Substitutions in a nanobody designed against a Bacteroidota metal-sulfur cluster assembly factor

A tyrosine on a helix near the target's N-terminus marked the binding site, with acidic side chains and a short loop close by. The target was a metal-sulfur cluster assembly factor from Bacteroidota, possibly a single domain of it, and the binder was a 121-residue nanobody. All structures and outcomes here were computed predictions, and real binding may differ.

Target sequence: MNIKTNSNEKCNYALQDLYHVDDPEIGLNIVDLGLLYEMYFDEVDNKLMCIMTLTTQFCPMGDAITTDTRASLAKSFPDWEVTVNLTFDPAWNFSMISPEGRTFLGR

Starting nanobody: QVQLVESGGGLVQPGGSLRLSCAASGIDIRYGRVGWYRQAPGKQRELVARSVPFQPTTYADSVKGRFTISRDNDKSTVYLQMNSLKPEDTAVYYCNIEGTLIGSRPRIDSWGQGTQVTVSS

This is the structural model for those sequences.
Amino acid sequence: MNIKTNSNEKCNYALQDLYHVDDPEIGLNIVDLGLLYEMYFDEVDNKLMCIMTLTTQFCPMGDAITTDTRASLAKSFPDWEVTVNLTFDPAWNFSMISPEGRTFLGR
Amino acid sequence: QVQLVESGGGLVQPGGSLRLSCAASGIDIRYGRVGWYRQAPGKQRELVARSVPFQPTTYADSVKGRFTISRDNDKSTVYLQMNSLKPEDTAVYYCNIEGTLIGSRPRIDSWGQGTQVTVSS
């Protein structure tokens, strides 16, 4: 799935560090898992909004994953206000895993 | 895999100019955090210039207005333009790139072997 964004360049830069934010129960990073739905960059106010999901809404690691995502984005864009919002619409499914993620998982 | 090769150093008179190049292979430098560092004999390595995407470029106070870091993504090369050189600029200059290696995705922090710059009358 492509991440919906108003800046491909800023989004691609942010992804470099986000590849190191893992879902600790699966052992795969959130980018390859397809958990990132949207990134919006407001350059006037230096605000970044990230919309993401989890593999299930009952994931016990959900707070840790979103906290790590926000920390990674704050490192990529220091002095920006970073907001990470969860959604489960659309619900995540296995087709959202990248080809590289499927290889890592043995698929 | 990632290789950094510096060039462009040499002997120059005070007030002269040099352009250092750092040819990078195995990495997309567009999204890398790139920098030039230098080390004079008997001193610790110090930051000269650092370019981080979407952020203002950082320069050491001693080189501001005289040195300019830049990059050419098509040639996978990082540059340091050094003008108004002084004897105090004499050092080995090192290129550094931090980032994530595409394909296998490990974090990298790569350094070149350095190029000597000597400013002497």

Residues were numbered sequentially along each chain, without an antibody numbering scheme. In the starting model, nanobody Tyr31 and Arg33 (CDR1) and Pro53 and Phe54 (CDR2) surrounded that tyrosine, target Tyr13, while CDR3 reached target Gln16, Tyr19, His20, Asp32 and Glu100. Every substitution was in the nanobody, and each mutant was compared with the parent sequence, the top-ranked design at that point.

Mutant 1. Changing arginine 33 to aspartate in CDR1 and proline 53 to leucine in CDR2 gave a mutant that ranked far worse. Arg33 had hydrogen-bonded to target Tyr13 and formed a salt bridge with Asp17, while Pro53 had rested against Tyr13. The mutant could not be placed reliably. Aspartate may have been repelled by Asp17, but the two effects could not be separated.

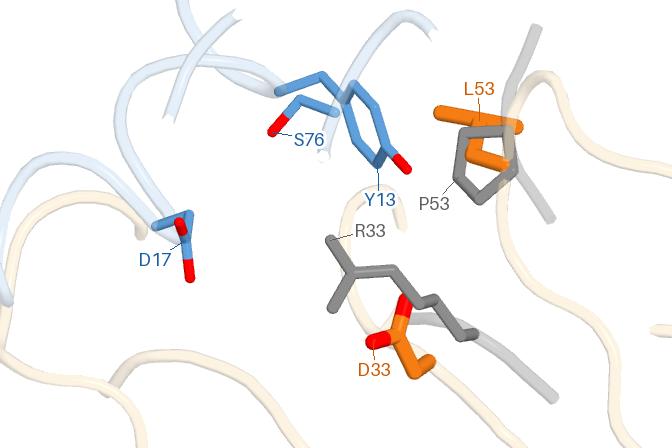
Arginine 33 to aspartate and proline 53 to leucine near target Tyr13, Asp17 and Ser76, with old side chains in gray, new ones in orange and target residues in blue. Dashes in these pictures mark polar contacts in a single prediction; the text counts only contacts that most of the models share.

Mutant 2. With valine 52 to isoleucine in CDR2 and isoleucine 108 to valine in CDR3, the design ranked better. Val52 had only grazed target Tyr13, whereas the longer Ile52 lay against Pro78. Neither residue at 108 made lasting contact. The new hydrophobic contact was a plausible cause, though not isolated. Both substitutions entered the parent sequence.

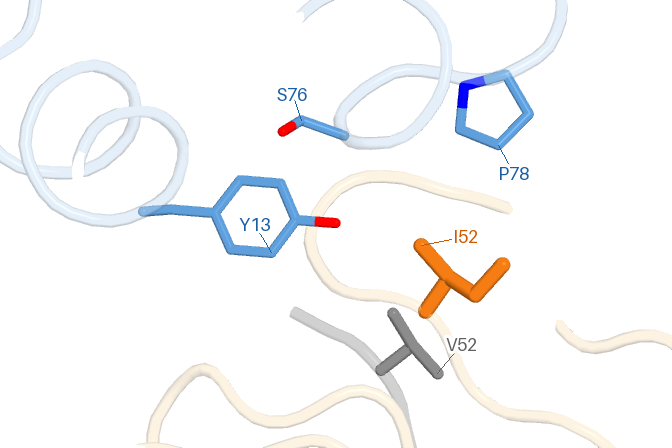
Valine 52 to isoleucine, with target Tyr13, Ser76 and Pro78.

Mutant 3. Phenylalanine 54 to tyrosine in CDR2, together with arginine 107 to lysine in CDR3, ranked far worse. Phe54 had nestled among target Glu9, Lys10, Tyr13 and Phe77. In this parent, Arg107 had a salt bridge to Asp17 and hydrogen bonds involving Tyr13, Gln16 and His20. No dependable complex emerged. Lysine kept the charge but lacked arginine's branched hydrogen-bonding group, and either substitution could have been responsible.

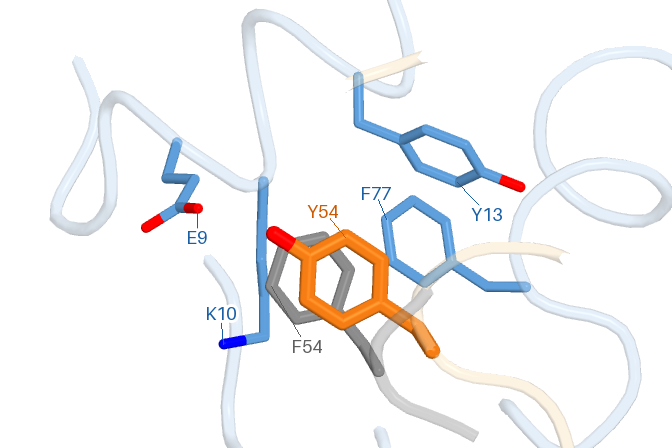
Phenylalanine 54 to tyrosine, with target Glu9, Lys10, Tyr13 and Phe77.

Mutant 4. Phenylalanine 54 to glutamate ranked far worse. The ring's contacts with target Glu9, Lys10, Tyr13 and Phe77 gave way to an uncertain binding position. A carboxylate was probably ill suited to a patch formed by aromatic rings and the aliphatic stems of charged residues.

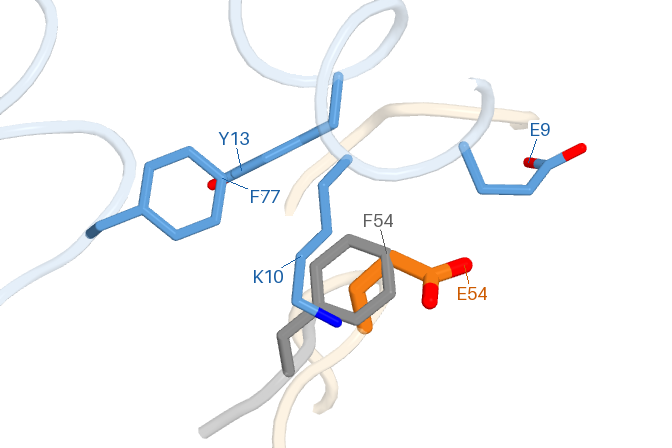
Phenylalanine 54 to glutamate, with target Glu9, Lys10, Tyr13 and Phe77.

Mutant 5. After threonine 58 to lysine in CDR2, the design ranked better. Neither residue touched the target consistently, but nanobody Gln55 left target Pro78, settled against Phe77 and hydrogen-bonded to the Ser76 backbone. That shift, or added positive charge toward an acidic target, may have helped. Lys58 joined the parent sequence.

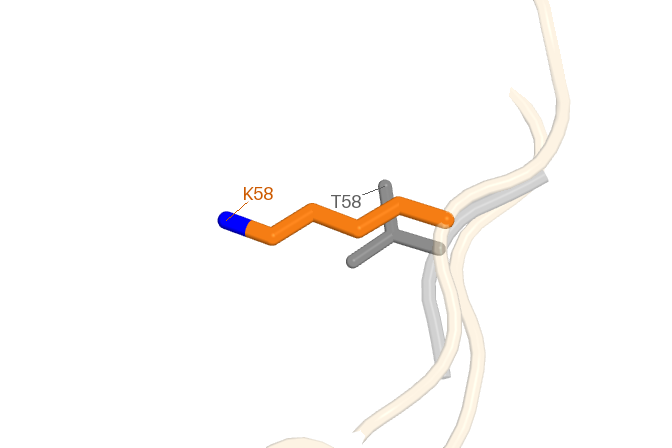
Threonine 58 to lysine, with no target residue near enough to draw.

Mutant 6. The pairing of phenylalanine 54 to leucine and arginine 107 to phenylalanine ranked far worse. It removed both the ring beside target Tyr13 and Phe77 and the charge paired with Asp17, and the resulting complex was too uncertain to interpret. Neither loss could be blamed alone.

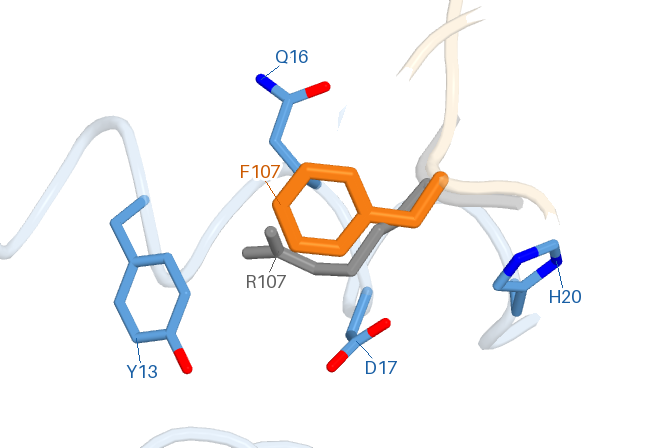
Arginine 107 to phenylalanine, with target Tyr13, Gln16, Asp17 and His20.

Mutant 7. Arginine 33 to asparagine ranked far worse, and no reliable binding position was found. Arg33 had bonded to target Tyr13 and Asp17 while lying close to the like-charged Lys75. The short, neutral asparagine could form no salt bridge, which suggested that arginine's reach and charge outweighed any repulsion from Lys75.

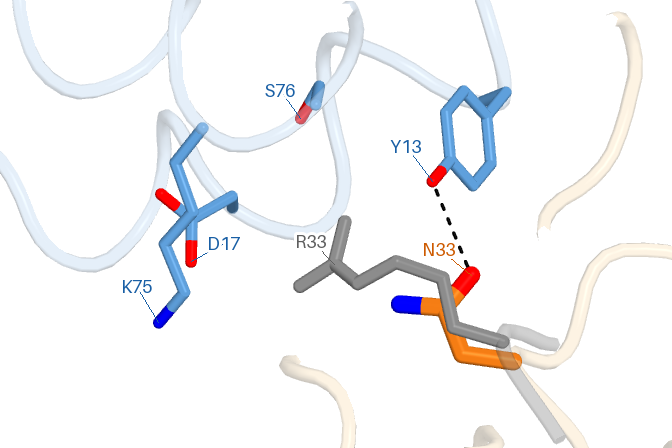
Arginine 33 to asparagine, with target Tyr13, Asp17, Lys75 and Ser76.

Mutant 8. A mutant carrying tyrosine 31 to phenylalanine and arginine 33 to serine, both in CDR1, ranked far worse. Tyr31 had only brushed target Glu9, Tyr13 and Gln16, whereas Arg33 had supplied the bonds to Tyr13 and Asp17. The mutant's placement was unresolved. Given mutant 7, losing arginine was a likely explanation, although Phe31 was not tested alone.

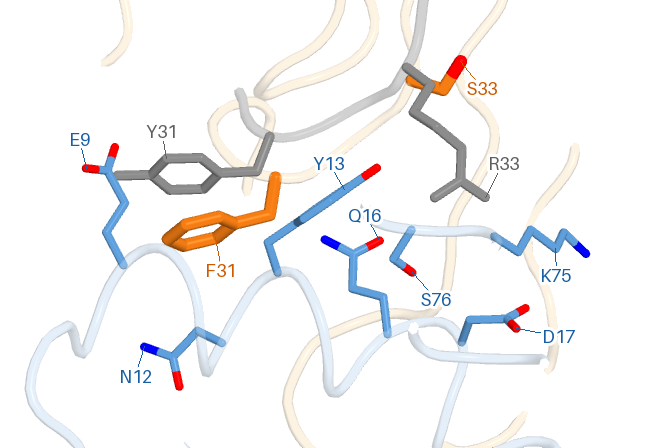
Tyrosine 31 to phenylalanine and arginine 33 to serine, with target Glu9, Asn12, Tyr13, Gln16, Asp17, Lys75 and Ser76.

Mutant 9. On its own, phenylalanine 54 to tyrosine ranked far worse. The ring still met target Lys10, Tyr13 and Phe77 but lost Glu9. Nanobody Gln55 traded its Ser76 hydrogen bond for contact with Pro78, and nanobody Arg105 gained a salt bridge to Glu100. These modest changes hardly explained so large a drop, though the hydroxyl may have fitted poorly. This substitution could therefore have accounted for mutant 3.

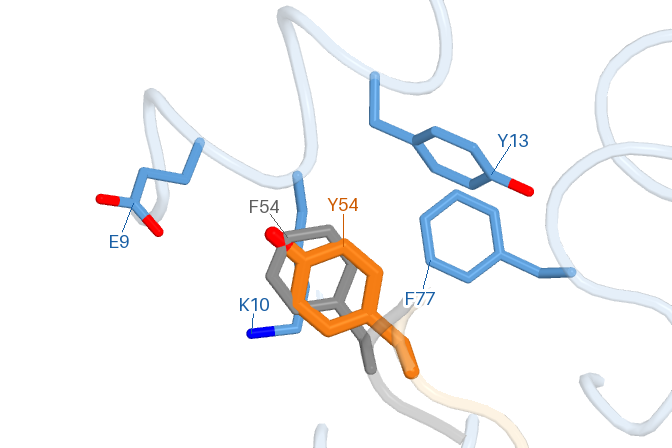
Phenylalanine 54 to tyrosine, with target Glu9, Lys10, Tyr13 and Phe77.

Mutant 10. Tyrosine 31 to valine left the ranking about the same. Light contact with target Glu9, Tyr13 and Gln16 shrank to Tyr13 alone, and nanobody Gln55 regained Pro78. The aromatic ring apparently contributed little, and the parent sequence was kept.

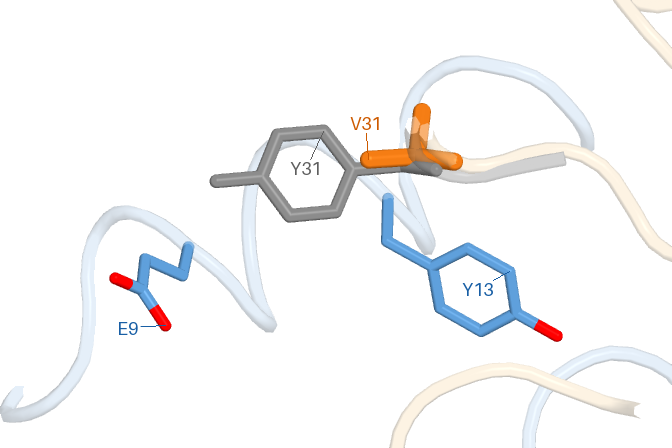
Tyrosine 31 to valine, with target Glu9 and Tyr13.

Mutant 11. With arginine 105 to alanine in CDR3, the design ranked far worse. Arg105 had lain against target Tyr19 and Glu100 and formed a salt bridge with Asp32, while alanine kept no lasting contact. Truncation presumably cost both packing and charge pairing.

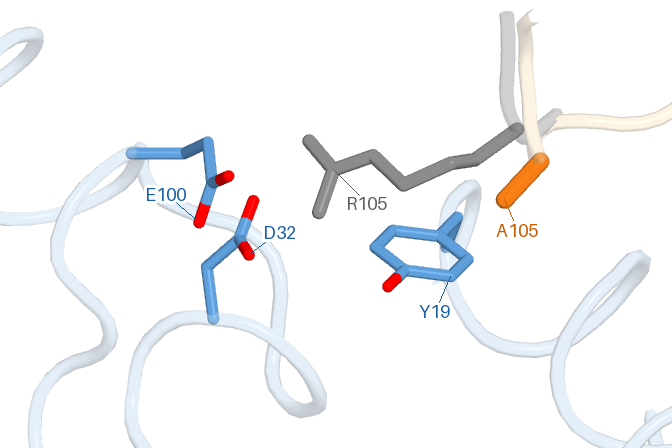
Arginine 105 to alanine, with target Tyr19, Asp32 and Glu100.

Mutant 12. Proline 106 to lysine in CDR3 ranked better. Proline had leaned on target Tyr19, whereas lysine only skimmed His20. However, nanobody Arg105 gained a backbone hydrogen bond to His20, and nanobody Arg107 exchanged packing against Asp17 for His20. Removing proline may have let the loop settle differently, and the added charge may also have helped. Lys106 was carried into the parent sequence.

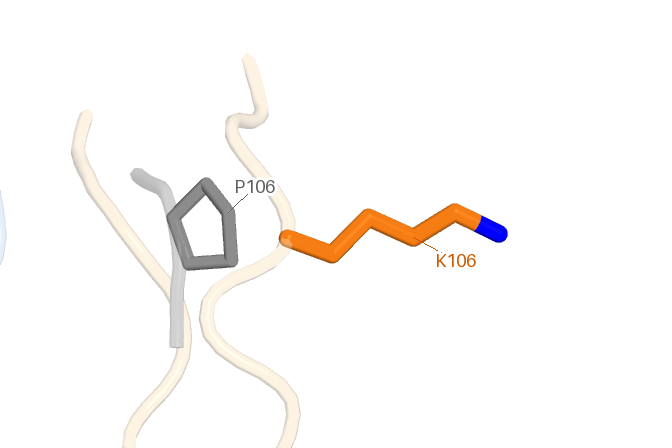
Proline 106 to lysine, with the old binder laid onto the new pose and no target residue near enough to draw.

Mutant 13. Isoleucine 29 to leucine in CDR1 ranked about level with the parent sequence, which was retained. Neither isomer made sustained contact with the target, consistent with a neutral exchange away from the interface.

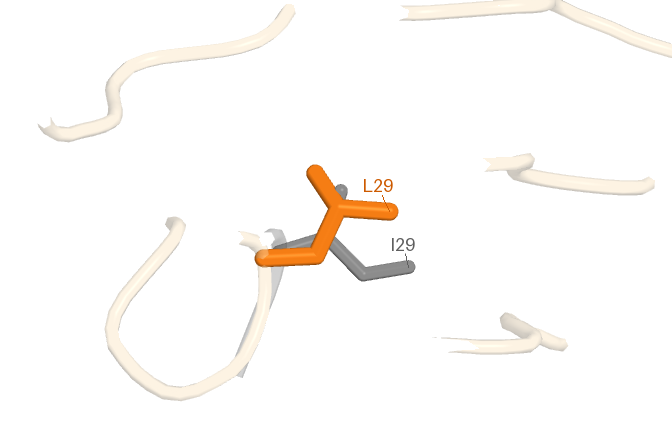
Isoleucine 29 to leucine, with no target residue near enough to draw.

Mutant 14. Valine 34 to leucine in CDR1 made no real difference to the ranking and was not adopted. Although next to Arg33 in the nanobody, neither side chain engaged the target, and the extra bulk seemed to be tolerated.

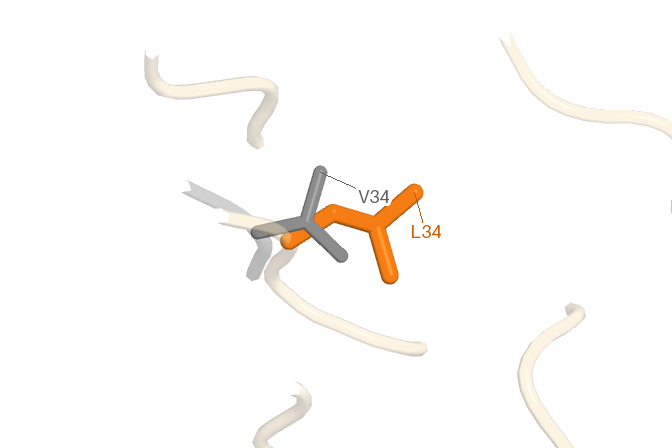
Valine 34 to leucine, with no target residue near enough to draw.

Mutant 15. Arginine 105 to leucine ranked worse. Leucine preserved the contact with target Tyr19 but lost the Asp32 salt bridge and the backbone hydrogen bond to His20. The drop was milder than with alanine, albeit from a different parent, suggesting that nonpolar bulk did part of arginine's job.

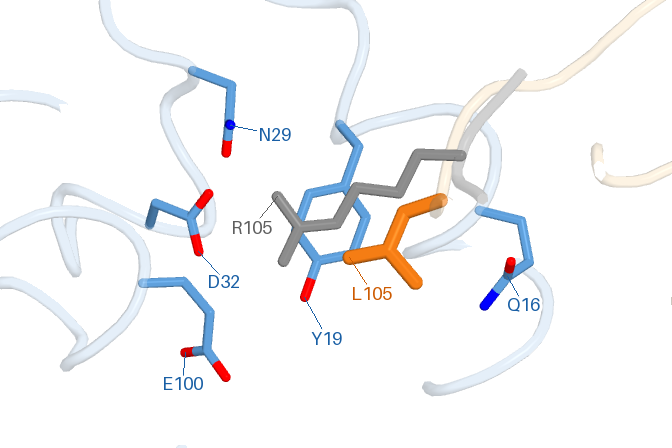
Arginine 105 to leucine, with target Gln16, Tyr19, Asn29, Asp32 and Glu100.

Mutant 16. Combining aspartate 28 to isoleucine in CDR1 with lysine 106 to glutamate in CDR3 gave a design that ranked worse. Position 28 stayed clear of the target, and Glu106 skimmed target His20 as lysine had. The contacts offered no explanation. Charge reversal near an acidic surface was a possible but unisolated cause.

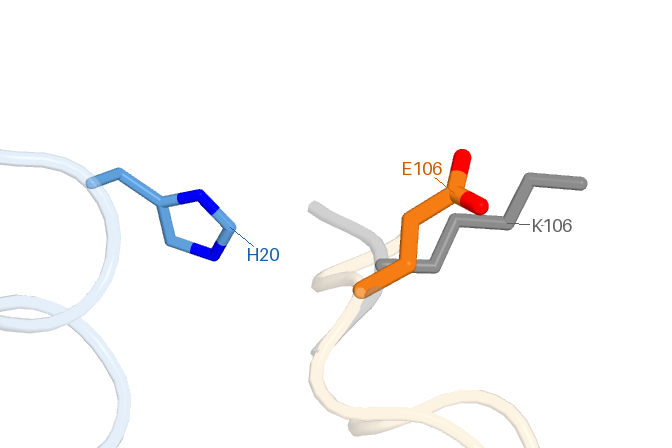
Lysine 106 to glutamate, with target His20.

Mutant 17. Threonine 100 to tyrosine in CDR3 ranked far worse. Threonine had just reached target Gln16, while tyrosine pressed against it and hydrogen-bonded to Asp17. Meanwhile, nanobody Arg33 lost its hydrogen bond to Tyr13, and nanobody Arg105 lost its salt bridge to Asp32. The large ring seemed to make its own contacts at the expense of more valuable ones.

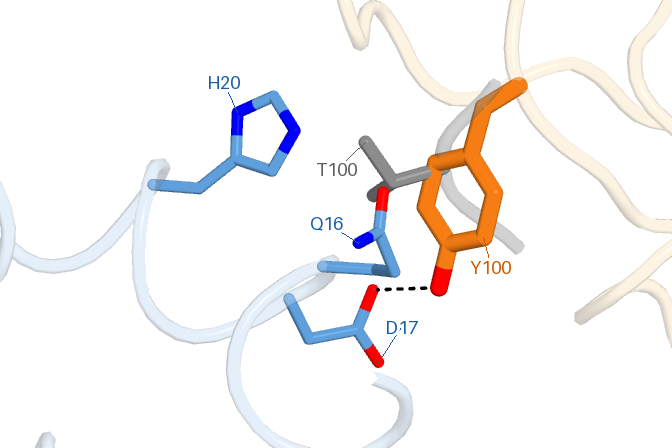
Threonine 100 to tyrosine, with target Gln16, Asp17 and His20.

The best design overall was mutant 12, which carried valine 52 to isoleucine, threonine 58 to lysine, proline 106 to lysine and isoleucine 108 to valine. It ranked far better than the starting nanobody, and its interface was predicted with confidence. The final model also showed salt bridges from nanobody Lys58 to target Asp79 and from nanobody Glu98 to target Lys75, although Glu98 lay near the like-charged Asp17.

Final nanobody: QVQLVESGGGLVQPGGSLRLSCAASGIDIRYGRVGWYRQAPGKQRELVARSIPFQPTKYADSVKGRFTISRDNDKSTVYLQMNSLKPEDTAVYYCNIEGTLIGSRKRVDSWGQGTQVTVSS

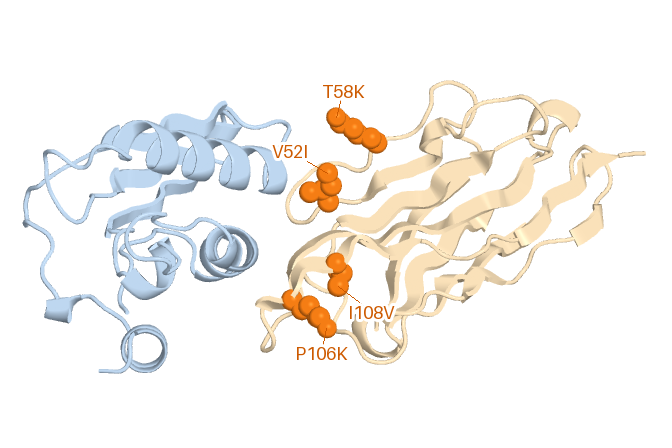
The whole final complex, with the target in pale blue, the binder in pale orange and side chains that differ from the start as orange spheres.

The predictions favored an interface carried by nanobody positions 33, 54 and 105. Position 33 called for arginine, long enough to reach target Tyr13 and Asp17. Position 54 called for an unmodified phenyl ring against target Glu9, Lys10 and Tyr13. Position 105 called for arginine, lying along target Tyr19 and pairing with Asp32. Around these, the predictions favored lysines at 58 and 106 and, less certainly, isoleucine at 52 against target Pro78. Pro53 and Arg107 were never changed alone, so their importance remained open, while positions 29, 31 and 34 tolerated the aliphatic replacements tried. The changes to avoid were short or acidic residues at 33, a hydroxyl or carboxylate at 54, uncharged residues at 105, and a bulky ring at 100 that disturbed the contacts of Arg33 and Arg105.